Side-chain replacements in a nanobody against a bacterial RidA family protein

The target is a bacterial RidA family protein.

Target sequence: MAIEKQVVRYGPMEQFIPEGVRSGDLLTLSGQVSLDASGAVVGEDDIAAQVVQAYKNVKEVLSHFDATMDNIVDEMWLVTDISNVMASMGTVWPLRAEAYGVANPDVSQTLVQVGGLAMPGLMIEVKCIARV

Starting nanobody, numbered sequentially and not by an antibody scheme: QVQLQESGGGLVQAGGSLRLSCAASGSSLRTLANGWYRQAPGKQRELLASIFSDGVLRYADSVKDRFTISRDNAKNTVYLQINSLKPEDTAVYYCNSIDLDGDGYFLIYWGQGTQVTVSS

Co-folded model of the target and the binder:
């Protein structure tokens, strides 16, 4: 059986990858990073600003599918410096909760350090899976 | 570091044609793709055409029969031929370059844009 896909493409990497793909009730988002619409990094050396921008971008992808943060069931934080993130948790974890609109989102979570992200200055990538 | 400069825009009557140029200067390790975009007032920027390093071309459905992207590697210039222009094609046209640097990072360069105005 061929799998039907609803695909949304925009943003600075649209020439290469979609921002989101829906198949039935499964919606997967490409990893979101702290880039604005022109592809410029927002918040160099500022993990809190990057968390805010990454979730703004997650919300924008979701909106193209008439979905919200409540539809997310799994997220992964891919970070370049896990020690910095852990030291900043008092700031960034509440910003994450604010993005979800609840104090303790029911979302499975992975936090992992990676050797690098696709563009210089990126500190975090947020990969999400949603049910719609 | 790459600098991109668009040229070739201007005022044109409906049904007319323009050839837009995107000249690249500065040092570049490897260009993966070039693209042409446009942005009309109050609208989101729209990808129109891409040319990839392997020569593959891709077009938005809205322009595929009227626009042609090409590249002259000797002149370090990418072109967009825009034919059968309509008033709704009025926009600022931007080119970009997506490059790979020596550390394996993607770098995105944009030009400043060239205005295309199509009168009825």
């Amino acid at each position: 059986m061929a799998i039907e896909k609803q695909v949304v493409r925009y943003g600075p990497m649209e020439q290469f990858i979609p921002e989101g793909v829906r198949s039935g009730d499964l919606l997967t988002l490409s990893g979101q990073v702290s880039l604005d619409a022109s592809g410029a990094v927002v918040g160099e050396d500022d993990i809190a600003a990057q968390v805010v921008q990454a979730y703004k971008n997650v919300k924008e992808v979701l909106s193209h599918f008439d979905a919200t943060m409540d539809n997310i069931v799994d997220e992964m934080w891919l970070v370049t410096d896990i020690s910095n993130v852990m030291a900043s948790m008092g700031t960034v974890w509440p910003l994450r909760a604010e993005a979800y609109g609840v104090a303790n989102p029911d979302v499975s979570q992975t936090l992992v350090q990676v050797g690098g992200l696709a563009m210089p200055g990126l500190m975090i990538e947020v990969k999400c899976i949603a049910r719609v | 570091q790459v600098q991109l400069q668009e040229s070739g825009g201007g005022l044109v009557q409906a049904g007319g044609s323009l050839r837009l140029s995107c000249a690249a200067s500065g040092s570049s390790l490897r260009t993966l793709a070039n693209g042409w975009y446009r942005q009309a007032p109050g609208k989101q920027r729209e990808l129109l055409a891409s040319i990839f390093s392997d020569g593959v071309l891709r077009y938005a459905d809205s322009v595929k029969d009227r626009f042609t992207i090409s590249r002259d590697n000797a002149k370090n210039t990418v072109y967009l031929q825009i034919n059968s222009l309509k008033p709704e094609d009025t926009a600022v046209y931007y080119c970009n370059s997506i490059d790979l640097d020596g550390d394996g990072y993607f770098l995105i360069y944009w030009g400043q844009g060239t205005q295309v105005t199509v009168s009825s």

All structures and changes in binding described here are computed predictions, and none has been checked by measurement.

The first mutant puts leucine in place of Gly35 in the binder's CDR1 and proline in place of Phe106 in CDR3, and the pair is predicted to reduce affinity. In the starting design, Gly35 grazes target Gln15, while Phe106 rests on target Met13 and makes a main-chain hydrogen bond with target Ala118. The mutant has no reliable modelled complex. Proline lacks a backbone NH and may upset that pairing, and leucine may not fit where glycine does, but the effects can't be separated. The starting design remains the running best.

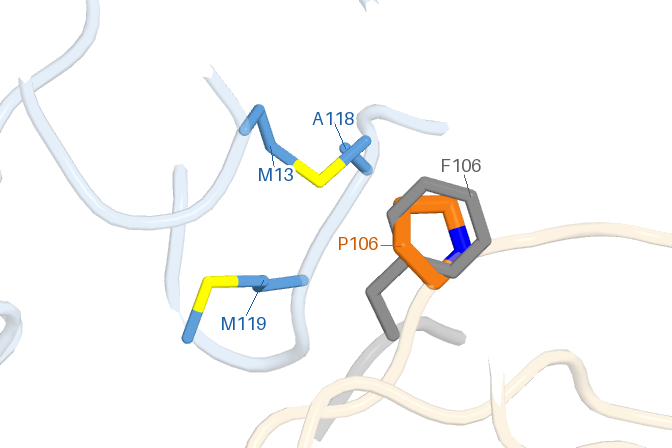
Proline in place of binder Phe106, with the old side chain gray, the new one orange, and target Met13, Ala118 and Met119 blue. Dashes in these pictures mark polar contacts in a single prediction; the text goes by what most predictions agree on, which may be fewer bonds.

When you put leucine in place of both Ala33 in CDR1 and Ile108 in CDR3, predicted affinity falls. Ala33 only brushes target Gln15 and Phe16, whereas Ile108 sits against target Pro12 and Met119. Extra bulk at 33 or different branching at 108 could spoil the fit, though the new contacts are too uncertain to tell.

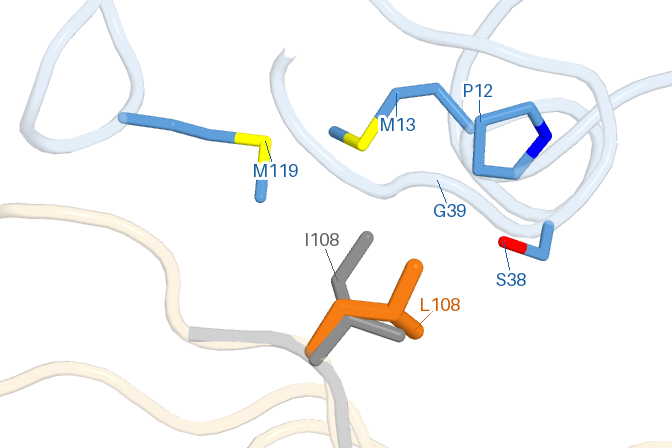
Leucine in place of binder Ile108, near target Pro12, Met13 and Met119.

If the binder is given serine in place of Ala33 and aspartate in place of Asn34, it is expected to bind worse. Both original CDR1 residues lightly touch target Gln15, and Ala33 also borders target Phe16. This mutant can't be placed on the target with confidence either, so a penalty for stripping water from the new hydroxyl and carboxylate is only a guess.

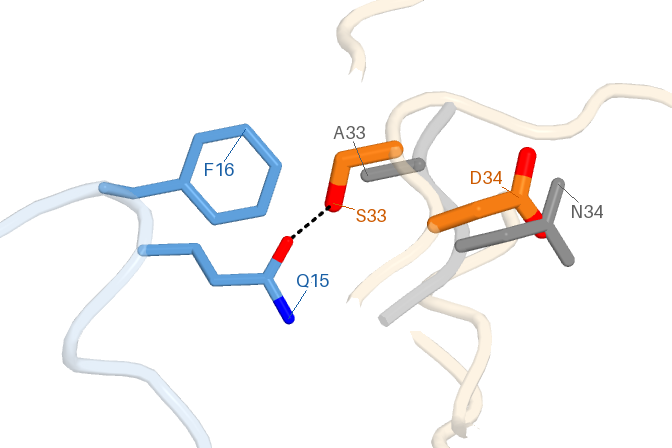
Serine and aspartate in place of binder Ala33 and Asn34, with target Gln15 and Phe16.

Once glycine is introduced in place of Ala33 and phenylalanine in place of Ile108, the modelled interaction weakens. Glycine removes the methyl group near target Gln15 and Phe16 and can loosen a loop, while phenylalanine brings a ring to where isoleucine meets target Pro12 and Met119. Without a dependable structure, either could be responsible.

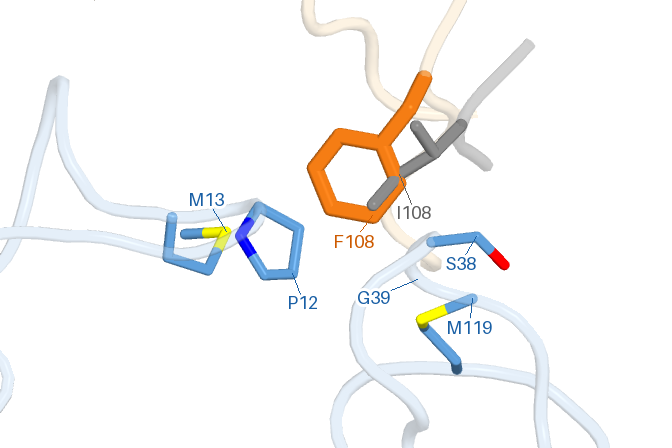
Phenylalanine in place of binder Ile108, with target Pro12, Met13, Ser38, Gly39 and Met119.

Now, when it comes to tyrosine in place of Asn34, predicted binding stays about where it was. A faint contact with target Gln15 becomes a backbone hydrogen bond, but binder Tyr37 and Asn96 lose their bonds to that same glutamine. The gain and losses plausibly cancel, and the starting design is still the running best.

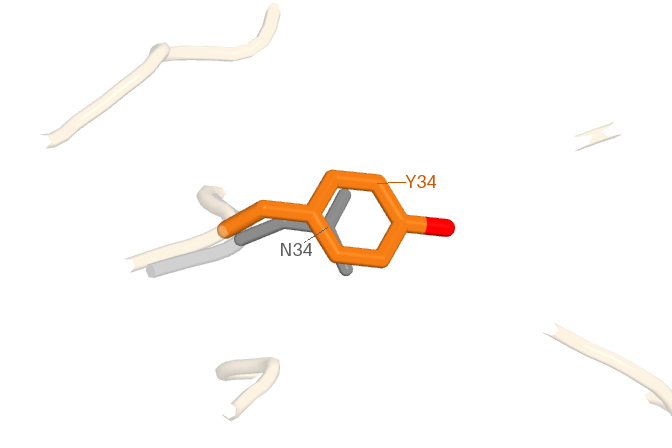
Tyrosine in place of binder Asn34, with no target residue near enough to draw.

Putting lysine in place of Asn96 and leucine in place of Phe106, both in CDR3, is predicted to help binding greatly. Asn96 hydrogen-bonds to target Gln15, whereas the longer lysine reaches the backbone of target Pro12, whose carbonyl is a natural partner for its amino group. Leucine keeps both the packing against target Met13 and the main-chain bond with target Ala118.

The neighbours adjust too. Binder Tyr37 moves its hydrogen bond from target Gln15 to Glu14, binder Asn34 gains a backbone bond to target Gln15, and binder Ile98 settles against target Met13. This suggests a better fit along the whole target loop, though neither replacement can take the credit alone. Both carry forward as the running best.

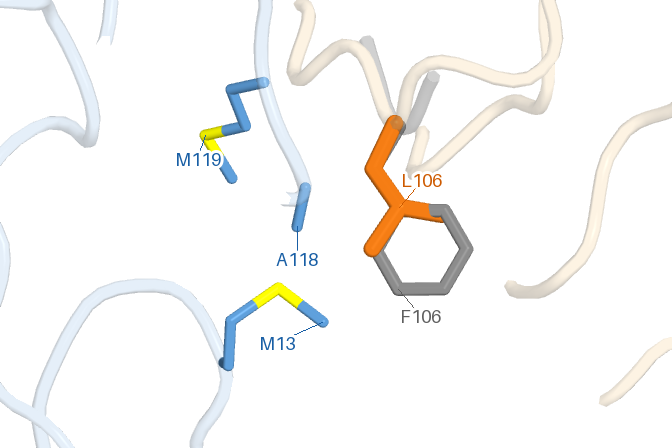
Leucine in place of binder Phe106, beside target Met13, Ala118 and Met119.

In the modelled complex, aspartate in place of Ser50 in CDR2 is a strongly affinity-reducing change. Both side chains touch and hydrogen-bond to target Gln15. Binder Arg58 and Lys96 even gain bonds to that residue, while binder Asn34 loses its own, so the contacts hardly explain the drop. My inference is that a partly buried negative charge costs much more here than a small neutral hydroxyl.

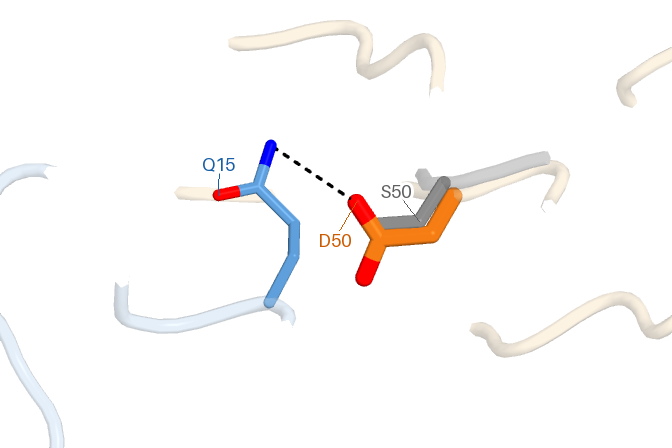
Aspartate in place of binder Ser50, beside target Gln15.

When you put tyrosine in place of Leu107 in CDR3, predicted affinity rises. Either side chain lies against target Pro120, and the only other difference is that binder Ile108 loses contact with target Met119. Aromatic rings often stack well on proline, which may be the advantage. Tyr107 joins Lys96 and Leu106 in the running best.

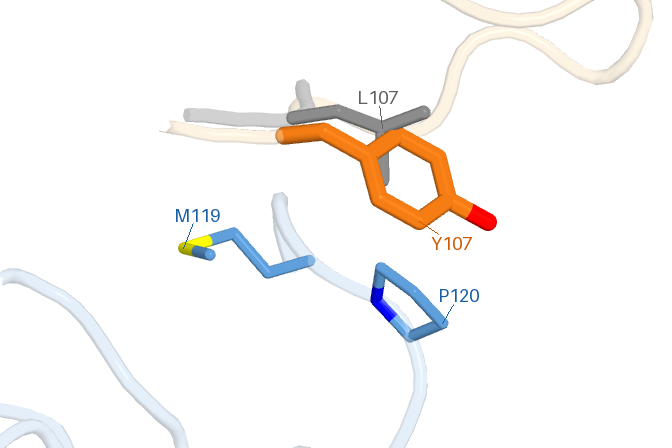
Tyrosine in place of binder Leu107, with target Met119 and Pro120.

If the binder is given tyrosine in place of Ile108, it is expected to bind far worse. Isoleucine contacts target Pro12, and tyrosine extends that to Met13 and Met119, but binder framework residue Trp110 loses its hydrogen bond to the backbone of target Ser38. The ring may be wedging the surfaces apart, so touching more of the target need not mean fitting it better.

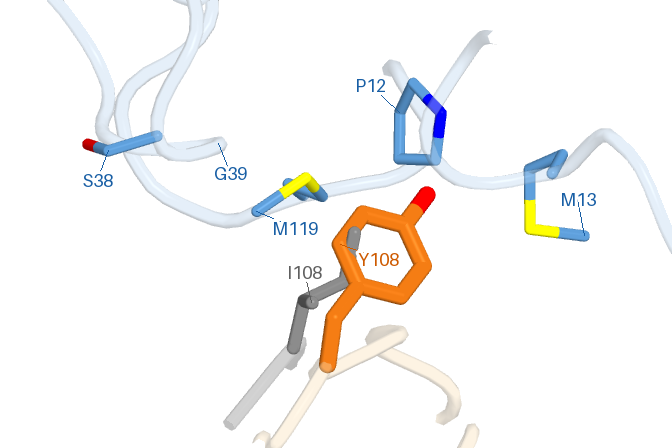
Tyrosine in place of binder Ile108, with target Pro12, Met13, Ser38 and Met119.

Once asparagine returns in place of Lys96 and tyrosine goes in place of Leu106, the predicted interaction weakens sharply. In the running best, Lys96 bonds to both target Gln15 and the Pro12 backbone, and asparagine keeps only Gln15. Tyrosine retains the main-chain bond with target Ala118 but leans on that alanine instead of target Met13. Binder Tyr37 swings back from target Glu14 to Gln15, binder Asn34 loses its backbone bond, and binder Ile108 regains target Met119. Much of the earlier rearrangement is undone, and either replacement could contribute.

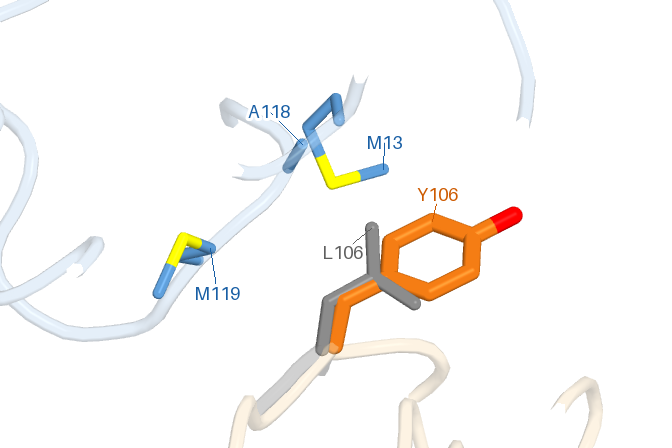
Tyrosine in place of binder Leu106, with target Met13, Ala118 and Met119.

As for serine in place of Gly35 together with asparagine in place of Tyr107, computed binding stays roughly level. Serine turns a glancing contact with target Gln15 into a hydrogen bond, while asparagine gives up the packing on target Pro120 and only skims it and Met119. Around target Gln15, binder Tyr37 gains a bond, Asn34 and Ser50 lose theirs, and Leu47 loses its packing. Binder Ile108 also picks up target Met119. Gains may be masking losses, so neither replacement is shown to be harmless alone. The running best is unchanged.

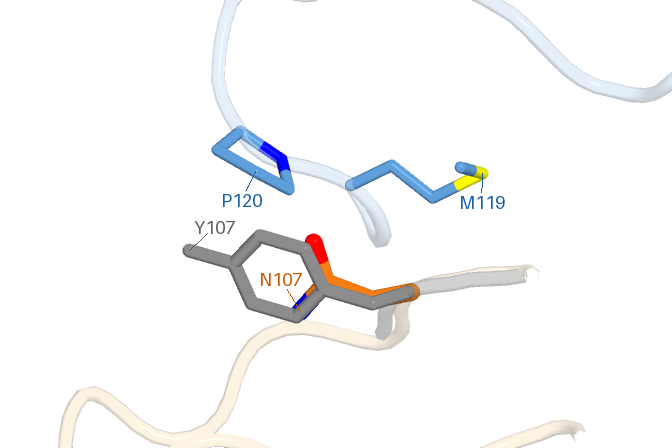
Asparagine in place of binder Tyr107, with target Met119 and Pro120.

Tyrosine in place of Leu106, this time by itself, is predicted to hurt binding badly. The main-chain bond with target Ala118 survives, but the side chain again leaves target Met13 for Ala118. Since binder Lys96 is retained, tyrosine is enough to cause a large loss. Both leucine and phenylalanine pack against the methionine, so the likely difficulty is the added length and polarity of the hydroxyl in a hydrophobic spot.

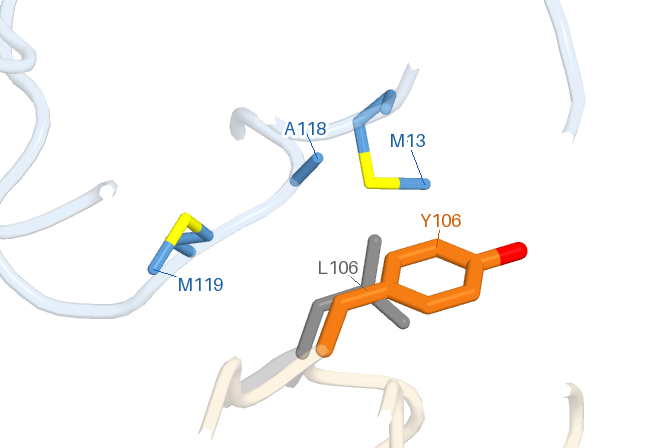
Tyrosine in place of binder Leu106, shown among target Met13, Ala118 and Met119.

The mutant with arginine in place of Lys96 and asparagine in place of Tyr105 is computed to be strongly affinity-reducing. Arginine keeps lysine's hydrogen-bond partners and adds packing against target Pro12. Further along CDR3, Tyr105 covers target Met119 and Pro120, but asparagine reaches only the proline. Binder Tyr37 leaves target Glu14 for the Gly11 backbone, and binder Asn34 loses its bond to target Gln15, although binder Ile108 gains target Met13 and Met119. The cause could be crowding by arginine, loss of the aromatic ring, or both.

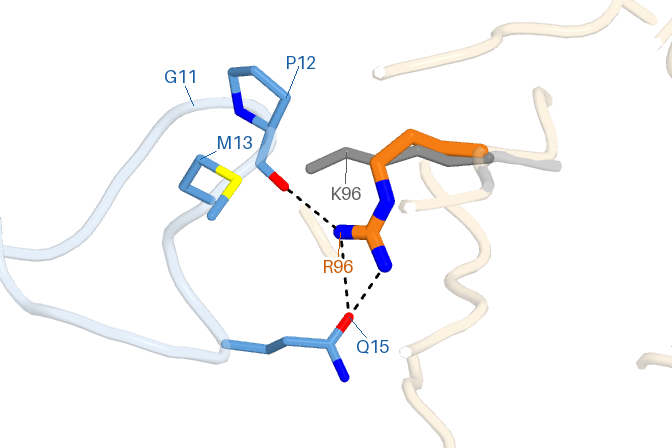
Arginine in place of binder Lys96, with target Gly11, Pro12, Met13 and Gln15.

When you put alanine in place of Ser50, predicted affinity falls steeply. Alanine still touches target Gln15 but has no hydroxyl to bond with it, and binder Arg58 ends up near target Arg9, which is also positive. Taken with the aspartate result, this suggests that position 50 needs to make its hydrogen bond without bringing a charge.

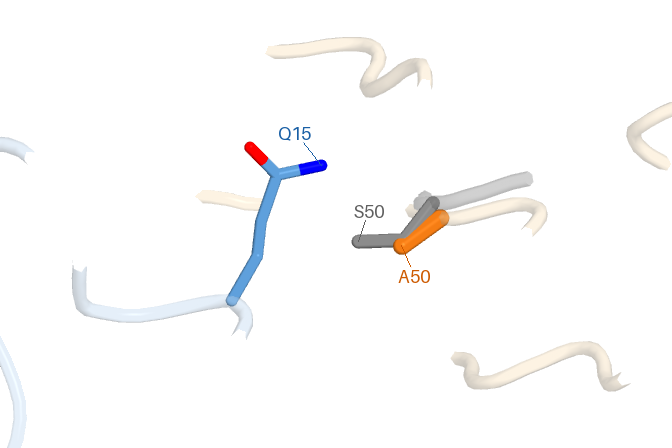
Alanine in place of binder Ser50, beside target Gln15.

If the binder is given lysine in place of Arg58 in CDR2 and aspartate in place of Gly102 in CDR3, it is expected to bind better. Neither position has a lasting contact with the target before or after, so the contacts don't explain the gain. Less repulsion from target Arg9 or a less flexible CDR3 is conceivable, but speculative. Both replacements enter the running best.

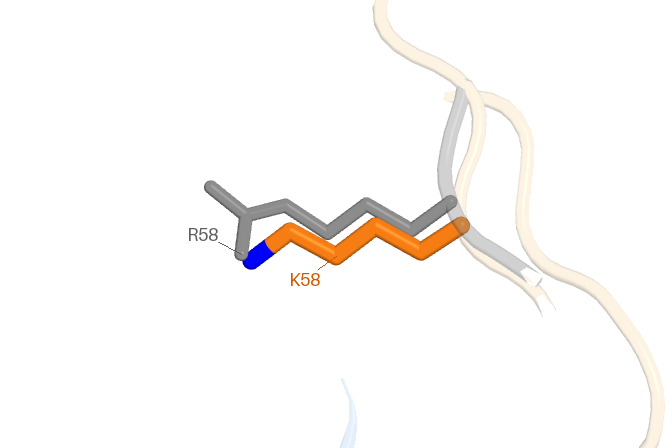
Lysine in place of binder Arg58, with no target residue near enough to draw.

The best design overall therefore carries Lys58, Lys96, Asp102, Leu106 and Tyr107. It is predicted to bind far better than the starting nanobody, and its interface is modelled with confidence.

Final sequence: QVQLQESGGGLVQAGGSLRLSCAASGSSLRTLANGWYRQAPGKQRELLASIFSDGVLKYADSVKDRFTISRDNAKNTVYLQINSLKPEDTAVYYCKSIDLDDDGYLYIYWGQGTQVTVSS

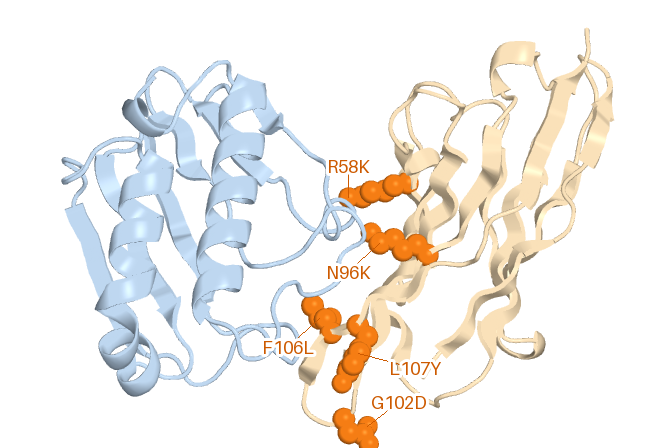
The whole final complex, with the target pale blue, the binder pale orange, and side chains that differ from the start as orange spheres.

The predictions favor a binder that meets the target loop from Pro12 to Phe16 with well-placed hydrogen bonds surrounded by hydrophobic packing. Binder position 50 does best with serine's small neutral hydroxyl for target Gln15, which also takes a backbone bond from binder Asn34. Binder Lys96 spans target Pro12 and Gln15, though it is never tested alone, and binder Tyr37 bonds to target Glu14. Around them, binder Leu32, Ala33, Phe52 and Ile98 cover target Phe16, and binder Leu47 lies against target Glu14 and Gln15.

Toward target Ala118 to Pro120, the predictions favor a hydrophobic CDR3 with carefully sized side chains. Binder Leu106 fits target Met13 while its backbone pairs with Ala118, binder Tyr105 and Tyr107 lie on target Pro120, and binder Ile108 meets target Pro12 and Met119 while leaving binder Trp110 bonded to target Ser38. They argue most clearly against aspartate or alanine at binder position 50 and tyrosine at 106 or 108. The case against proline at 106, arginine at 96, asparagine at 105, leucine or phenylalanine at 108, and changes at 33 is less certain, because each comes paired with another replacement.